User: My target is a CAP domain-containing protein from Actinomycetes, possibly just one domain of it. Where does my 94-residue minibinder sit?

Target: MHATPSANSPATLDAVAGARAQILTLVNQQRATAGCKALTASSSLDKLAQNFSDDMAARGFFDHTDPDGHTPWDRAKALGITNLGGENIARGQSDAEAVMTAWMNSPGHRANILDCDYTTLGVGIHFGPGGPWWTQDFGF

Starting binder: MEEFLRAVQALADSGLSDEEAVRRFNETMDAARERIQDAFRREIRRELIEAGEITEATENPPLGFSEDRLAVLRQFARMRFKLVQRLKRLLAAR

Backbone model:
Amino acid sequence: MHATPSANSPATLDAVAGARAQILTLVNQQRATAGCKALTASSSLDKLAQNFSDDMAARGFFDHTDPDGHTPWDRAKALGITNLGGENIARGQSDAEAVMTAWMNSPGHRANILDCDYTTLGVGIHFGPGGPWWTQDFGF
Amino acid sequence: MEEFLRAVQALADSGLSDEEAVRRFNETMDAARERIQDAFRREIRRELIEAGEITEATENPPLGFSEDRLAVLRQFARMRFKLVQRLKRLLAAR
């Protein structure tokens, strides 16, 4: 790796897709050890999560509640999603393994990953200065 | 909780299609979540006014929810999921 590509370049989009797939794989490895069923990727939750990672980068905030006061469930409702169960966010970890390690060492974040009632996952990543910004959205 | 259980039973008994009954229940639960959030925003605004950080004239202050308040919303989401499953079971049994 030599240069950071622009946010909308084909190389950046490939990196996002690769990290998204790797997060799902790592999540499902952890879930298998806890006896939970594997999560299935959800295109609607991916959109929810990606929009949020992009927004945190664009507006320079790091919180589950955006600067307009919208919670993850408000954002989910705007996309027609009615079964959002939880959300994890992180900022600054450079790759999927680093962010998964951090989440698994945090009891609240770990509890979301290991919640056997969830069936679906969406993942968003925004690469760039001050980031990356990572979002996981879990669905029932 | 008892009011939401009554709503589940009323929709199961309503004669609506399964899809419409679930949609109506989700509208009820969205409204309930919005009431919880509005109450939190009023509490936070009151706290900020008392702390001297904003005034009653301040419009649209940034009102982030604390982790405790987000935990309440997560519990609400889990309760909603269980109630939707209950409604679906009742609809399947009719």
């Amino acid at each position: 790796m030599h240069a950071t590509p622009s946010a909308n370049s084909p190389a950046t989009l490939d990196a996002v897709a690769g990290a998204r797939a790797q997060i799902l794989t790592l999540v499902n490895q952890q879930r298998a050890t806890a006896g939970c069923k594997a999560l299935t990727a959800s295109s609607s939750l991916d959109k929810l999560a990606q929009n949020f990672s992009d927004d945190m980068a664009a507006r320079g905030f790091f919180d589950h509640t955006d600067p307009d006061g919208h919670t993850p469930w408000d954002r989910a409702k705007a996309l027609g999603i009615t079964n959002l169960g939880g959300e994890n966010i992180a900022r600054g970890q450079s790759d999927a393994e680093a962010v998964m390690t951090a989440w698994m060492n945090s009891p609240g974040h770990r509890a979301n990953i290991l919640d056997c009632d969830y069936t679906t996952l969406g993942v968003g990543i925004h690469f760039g200065p001050g980031g990356p910004w990572w979002t996981q959205d879990f669905g029932f | 909780m008892e009011e939401f259980l009554r709503a589940v039973q009323a929709l199961a008994d309503s004669g609506l299609s399964d899809e419409e009954a679930v949609r109506r229940f989700n509208e009820t639960m969205d409204a309930a979540r919005e009431r919880i959030q509005d109450a939190f925003r009023r509490e936070i605004r009151r706290e900020l006014i008392e702390a001297g950080e904003i005034t009653e004239a301040t419009e649209n202050p940034p009102l982030g929810f604390s982790e405790d308040r987000l935990a309440v919303l997560r519990q609400f989401a889990r309760m909603r999921f269980k109630l939707v499953q209950r409604l679906k079971r009742l609809l399947a049994a009719r």

Reply: Its second and third helices cover a target helix bearing W73, D74 and K77, plus loops including T71, T82, D115, D117 and F140. All structures and binding outcomes here are computed, not measured. Each variant is compared with its parent, the best design so far.

User: Binder G64 grazes target T65, R78 forms salt bridges with target D115 and D117, and both R78 and F81 lean on target F140. What is the net effect of G64→N/R78→V/F81→G?

Reply: A large predicted loss in binding. No reliable pose emerges. Losing charge and bulk around target F140 may be responsible, but the three effects cannot be separated.

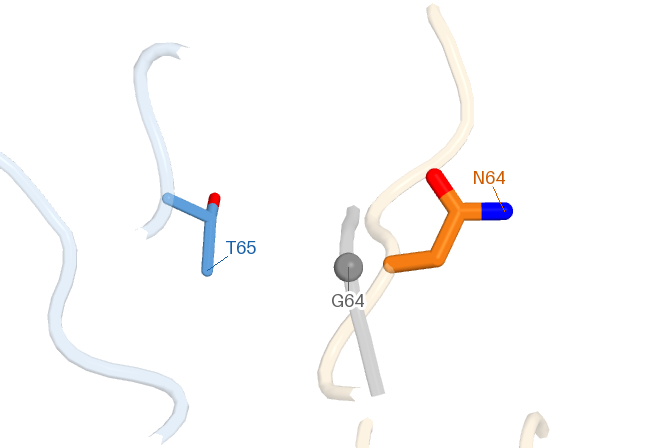
G64→N overlaid on the parent's pose near target T65, with the old side chain gray, the new orange and target residues blue. Each close-up shows one of several predicted models, with close polar atoms joined by dashes; the description keeps to bonds found in a majority of the models.

User: Binder D30 forms a salt bridge with target K77. Is D30→Q a gain-of-affinity substitution?

Reply: No, predicted affinity falls sharply, and the binder's placement becomes uncertain. This parent may depend on a charge pairing that neutral glutamine cannot supply.

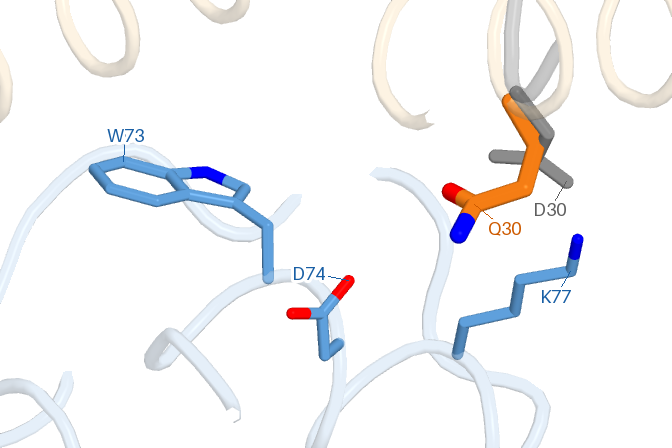
D30→Q on the parent's pose, beside target W73, D74 and K77.

User: Binder Q37 touches target T71 and hydrogen-bonds to target D74. Would you expect Q37→H to help engagement?

Reply: No, it is expected to hinder it greatly. Histidine keeps the T71 contact but loses the hydrogen bond, perhaps because its ring cannot match glutamine's reach. Binder N26 also leaves target T82.

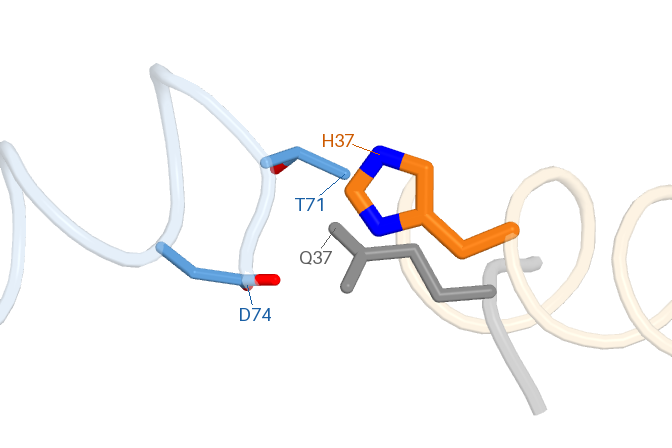
Q37→H beside target T71 and D74.

User: Binder R41 bonds to the target's G69 backbone and pairs with its D74, while L63 brushes target T65 and F81 meets target F140. Say whether R41→M/L63→Y/F81→L raises binding.

Reply: It doesn't; predicted binding drops steeply, with no dependable pose. Methionine cannot replace arginine's polar links, which is one possible cause among three substitutions.

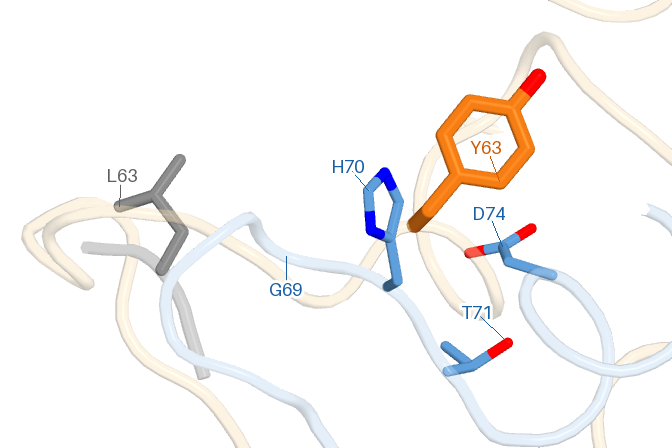
L63→Y on the parent's pose, with target G69, H70, T71 and D74.

User: Returning to binder Q37, against target T71 and D74, what is the net effect of Q37→Y?

Reply: A large computed loss. Tyrosine touches target T71, W73 and D74 and hydrogen-bonds to T71, but the D74 bond disappears, as does binder N26's contact with target T82. Added bulk apparently cannot replace a well-placed amide.

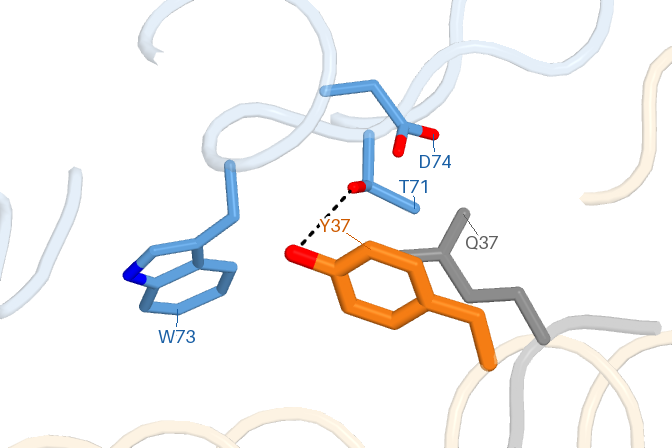
Q37→Y among target T71, W73 and D74.

User: Binder D30 pairs with target K77, R33 lies on target W73 and pairs with its neighbor D74, and R80 skims target T82. Does D30→Y/R33→M/R80→W gain affinity?

Reply: No, modelled affinity is much lower, and no convincing complex forms. Removing two salt bridges while adding two large rings may be too disruptive.

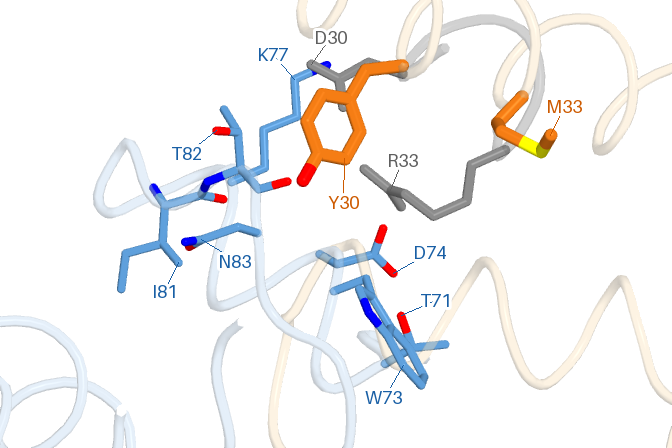
R33→M and D30→Y on the parent's pose, near target W73, D74, K77 and T82.

User: Binder R78 reaches target D115, D117 and F140. Would you expect R78→H to help?

Reply: No, it is predicted to hinder engagement severely, leaving the pose unresolved. Shorter and mostly neutral, histidine probably cannot hold both aspartates.

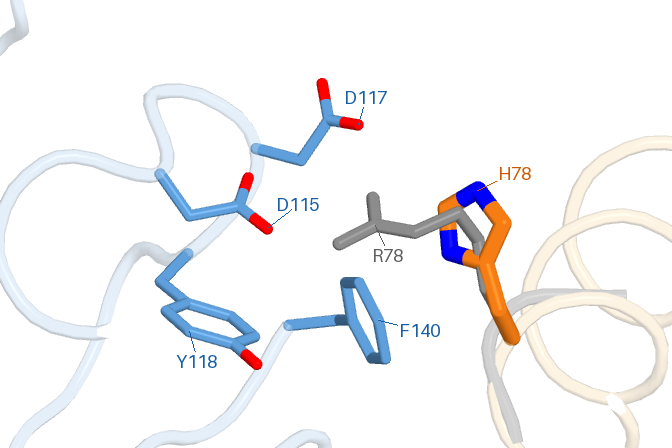
R78→H on the parent's pose, near target D115, D117 and F140.

User: Binder R33 contacts target W73 and D74, and L70 rests against target H64, which E67 only grazes. Say whether R33→H/E67→I/L70→A raises binding.

Reply: It doesn't; it lowers predicted binding. H33 keeps target W73 without the salt bridge, while I67 and A70 make no lasting contact. Lost packing against target H64 may contribute.

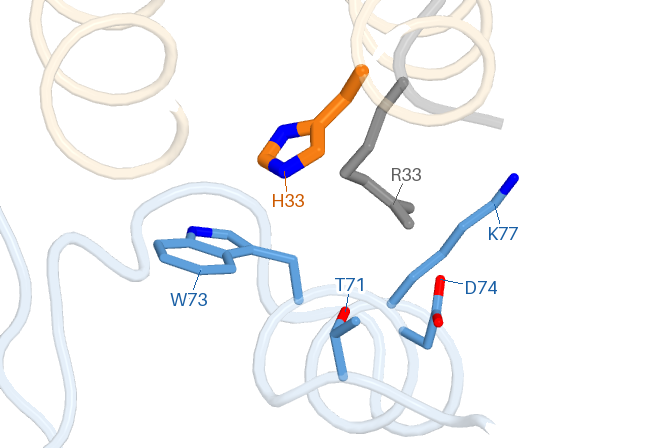
R33→H with target T71, W73, D74 and K77.

User: What is the net effect of R33→L alone, again replacing the arginine against target W73 and D74?

Reply: A predicted net gain, making this the new parent. Leucine stays on target W73, binder F65's backbone gains a hydrogen bond to target T65, and binder L73 reaches target T71. A compact hydrophobic side chain may seat better on the tryptophan, outweighing the salt bridges lost at binder positions 33 and 30.

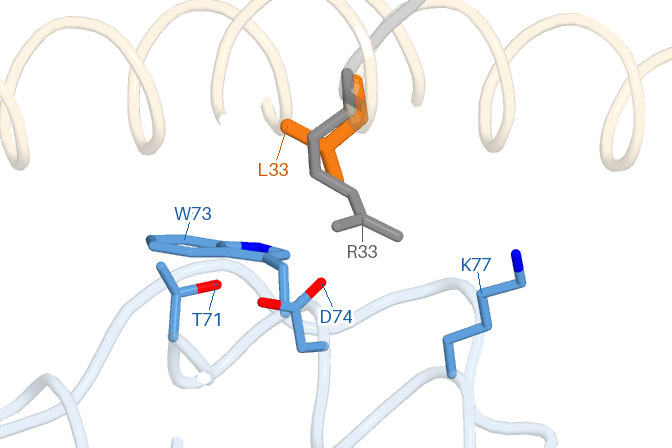
R33→L with target T71, W73, D74 and K77.

User: In this parent, Q37 hydrogen-bonds to target T71 and D74, F65 contacts target T65 and T71, and L73 covers target T71 and W73. Does Q37→N/F65→Q/L73→V gain affinity?

Reply: No, computed affinity drops greatly. N37 scarcely reaches target D74, Q65 bonds to target T65's backbone, and V73 keeps only target W73. The pose shifts, bringing binder R69 to target G69 and D74 but stripping contacts from binder N26, D30 and L33. Binder E67 also approaches target D63, where like charges may repel.

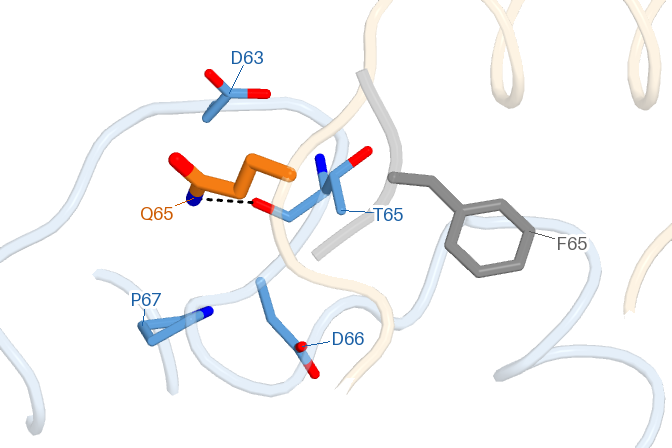
F65→Q near target D63, T65 and P67, with the parent overlaid on the new pose.

User: Binder A77 sits against target W73. Would you expect A77→R to help?

Reply: No, expected engagement is far weaker. Arginine still touches the tryptophan, but binder N26, D30 and L33 lose their contacts, suggesting that its bulk pries the second helix away.

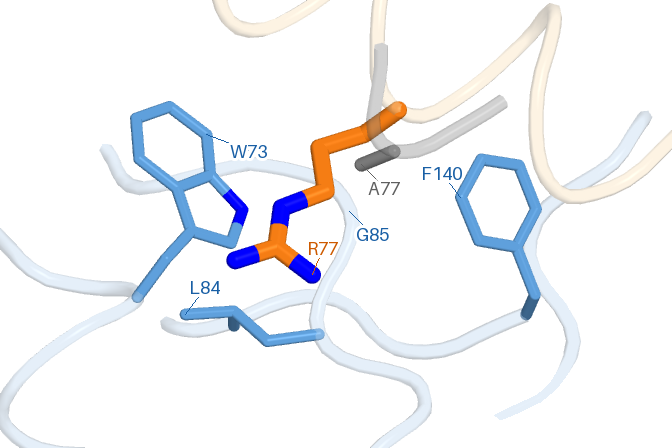
A77→R among target W73, L84, G85 and F140.

User: Binder N26 rests on target T82. Say whether N26→T raises binding.

Reply: It doesn't; modelled binding falls. Threonine keeps that contact and binder R80 bonds to target T82's backbone, while binder D30 leaves target K77. These mixed changes do not clearly explain the loss.

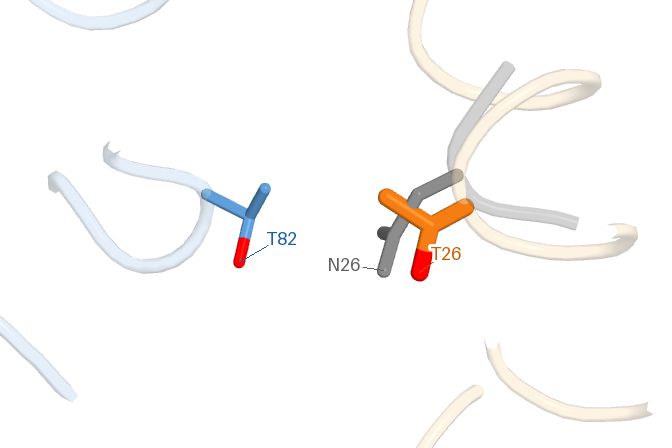
N26→T beside target T82.

User: What is the net effect of R78→F, replacing the arginine that meets target D115, D117 and F140?

Reply: A large predicted loss, without a trustworthy pose. Phenylalanine could pack against a ring but cannot pair with aspartates. As with histidine, the missing ingredient seems to be a far-reaching positive charge.

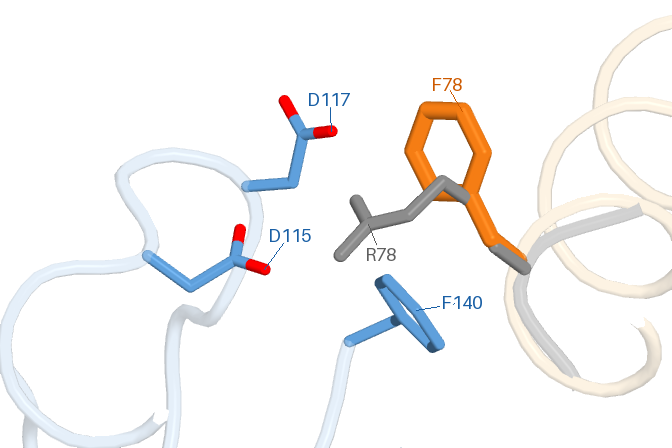
R78→F on the parent's pose, near target D115, D117 and F140.

User: Binder D30 touches target K77, R41 links to target G69 and D74, and L73 spans target T71 and W73. Does D30→Y/R41→S/L73→I gain affinity?

Reply: No, predicted affinity is far lower. Y30 touches target K77 and joins binder R80 in bonding to target T82's backbone. However, S41 makes no stable contact, I73 misses target T71, and binder N26 loses target T82. Those losses probably outweigh the new bonds.

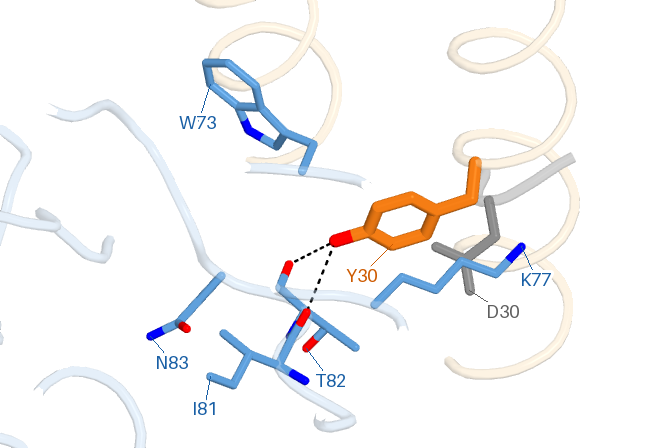
D30→Y near target W73, K77 and T82.

User: Binder Q37 bonds to target T71 and D74, L70 meets target H64, and R80 lies against target T82. Would you expect Q37→Y/L70→Y/R80→F to help?

Reply: No, it is predicted to hinder engagement badly, with no clear placement. Q37→Y alone hurts the starting design, so it plausibly contributes here.

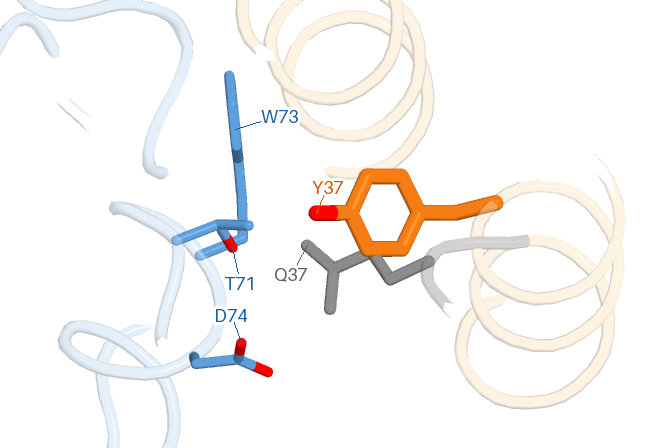
Q37→Y on the parent's pose, with target T71, W73 and D74.

User: Binder G64 lightly brushes target D63 and T65, R74 lies on target W73, and F81 on target F140. Say whether G64→S/R74→K/F81→H raises binding.

Reply: It does in the predictions, so all three are kept. S64 hydrogen-bonds to target D63, K74 retains target W73 and bonds to target N112, and H81 stays against target F140. Adding polar bonds while preserving packing probably helps, though no single substitution can take the credit.

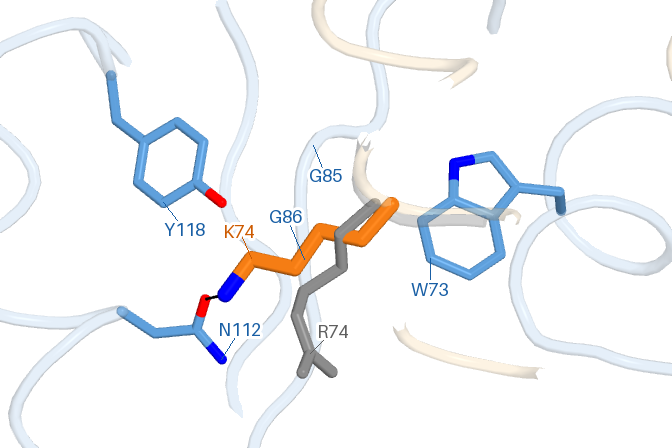
R74→K near target W73, N112 and Y118.

User: Which design is best overall?

Reply: The one carrying R33→L/G64→S/R74→K/F81→H, with a confidently modelled interface and far better predicted binding than the start.

Its sequence: MEEFLRAVQALADSGLSDEEAVRRFNETMDAALERIQDAFRREIRRELIEAGEITEATENPPLSFSEDRLAVLKQFARMRHKLVQRLKRLLAAR

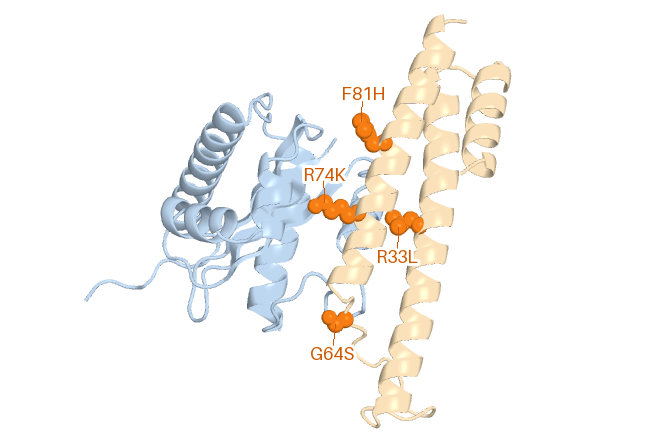
The whole final complex, target pale blue and binder pale orange, with substituted side chains as orange spheres.

User: What does this target want from a binder?

Reply: The predictions favor close packing around target W73, from hydrophobic binder L33 and L73, small A77 and the long chain of K74. Around that core they favor polar anchors: glutamine at binder 37 for target T71 and D74, arginine at 78 for target D115 and D117, and probably arginine at 41 for target G69 and D74. Binder N26 and D30 are best retained.

Combined variants also support, less directly, hydrogen-bond donors at binder 64 and 74, hydrophobic side chains at 65 and 70, and a ring at 81. The predictions disfavor rings at 37, arginine's bulk at 77 and loss of positive charge at 78.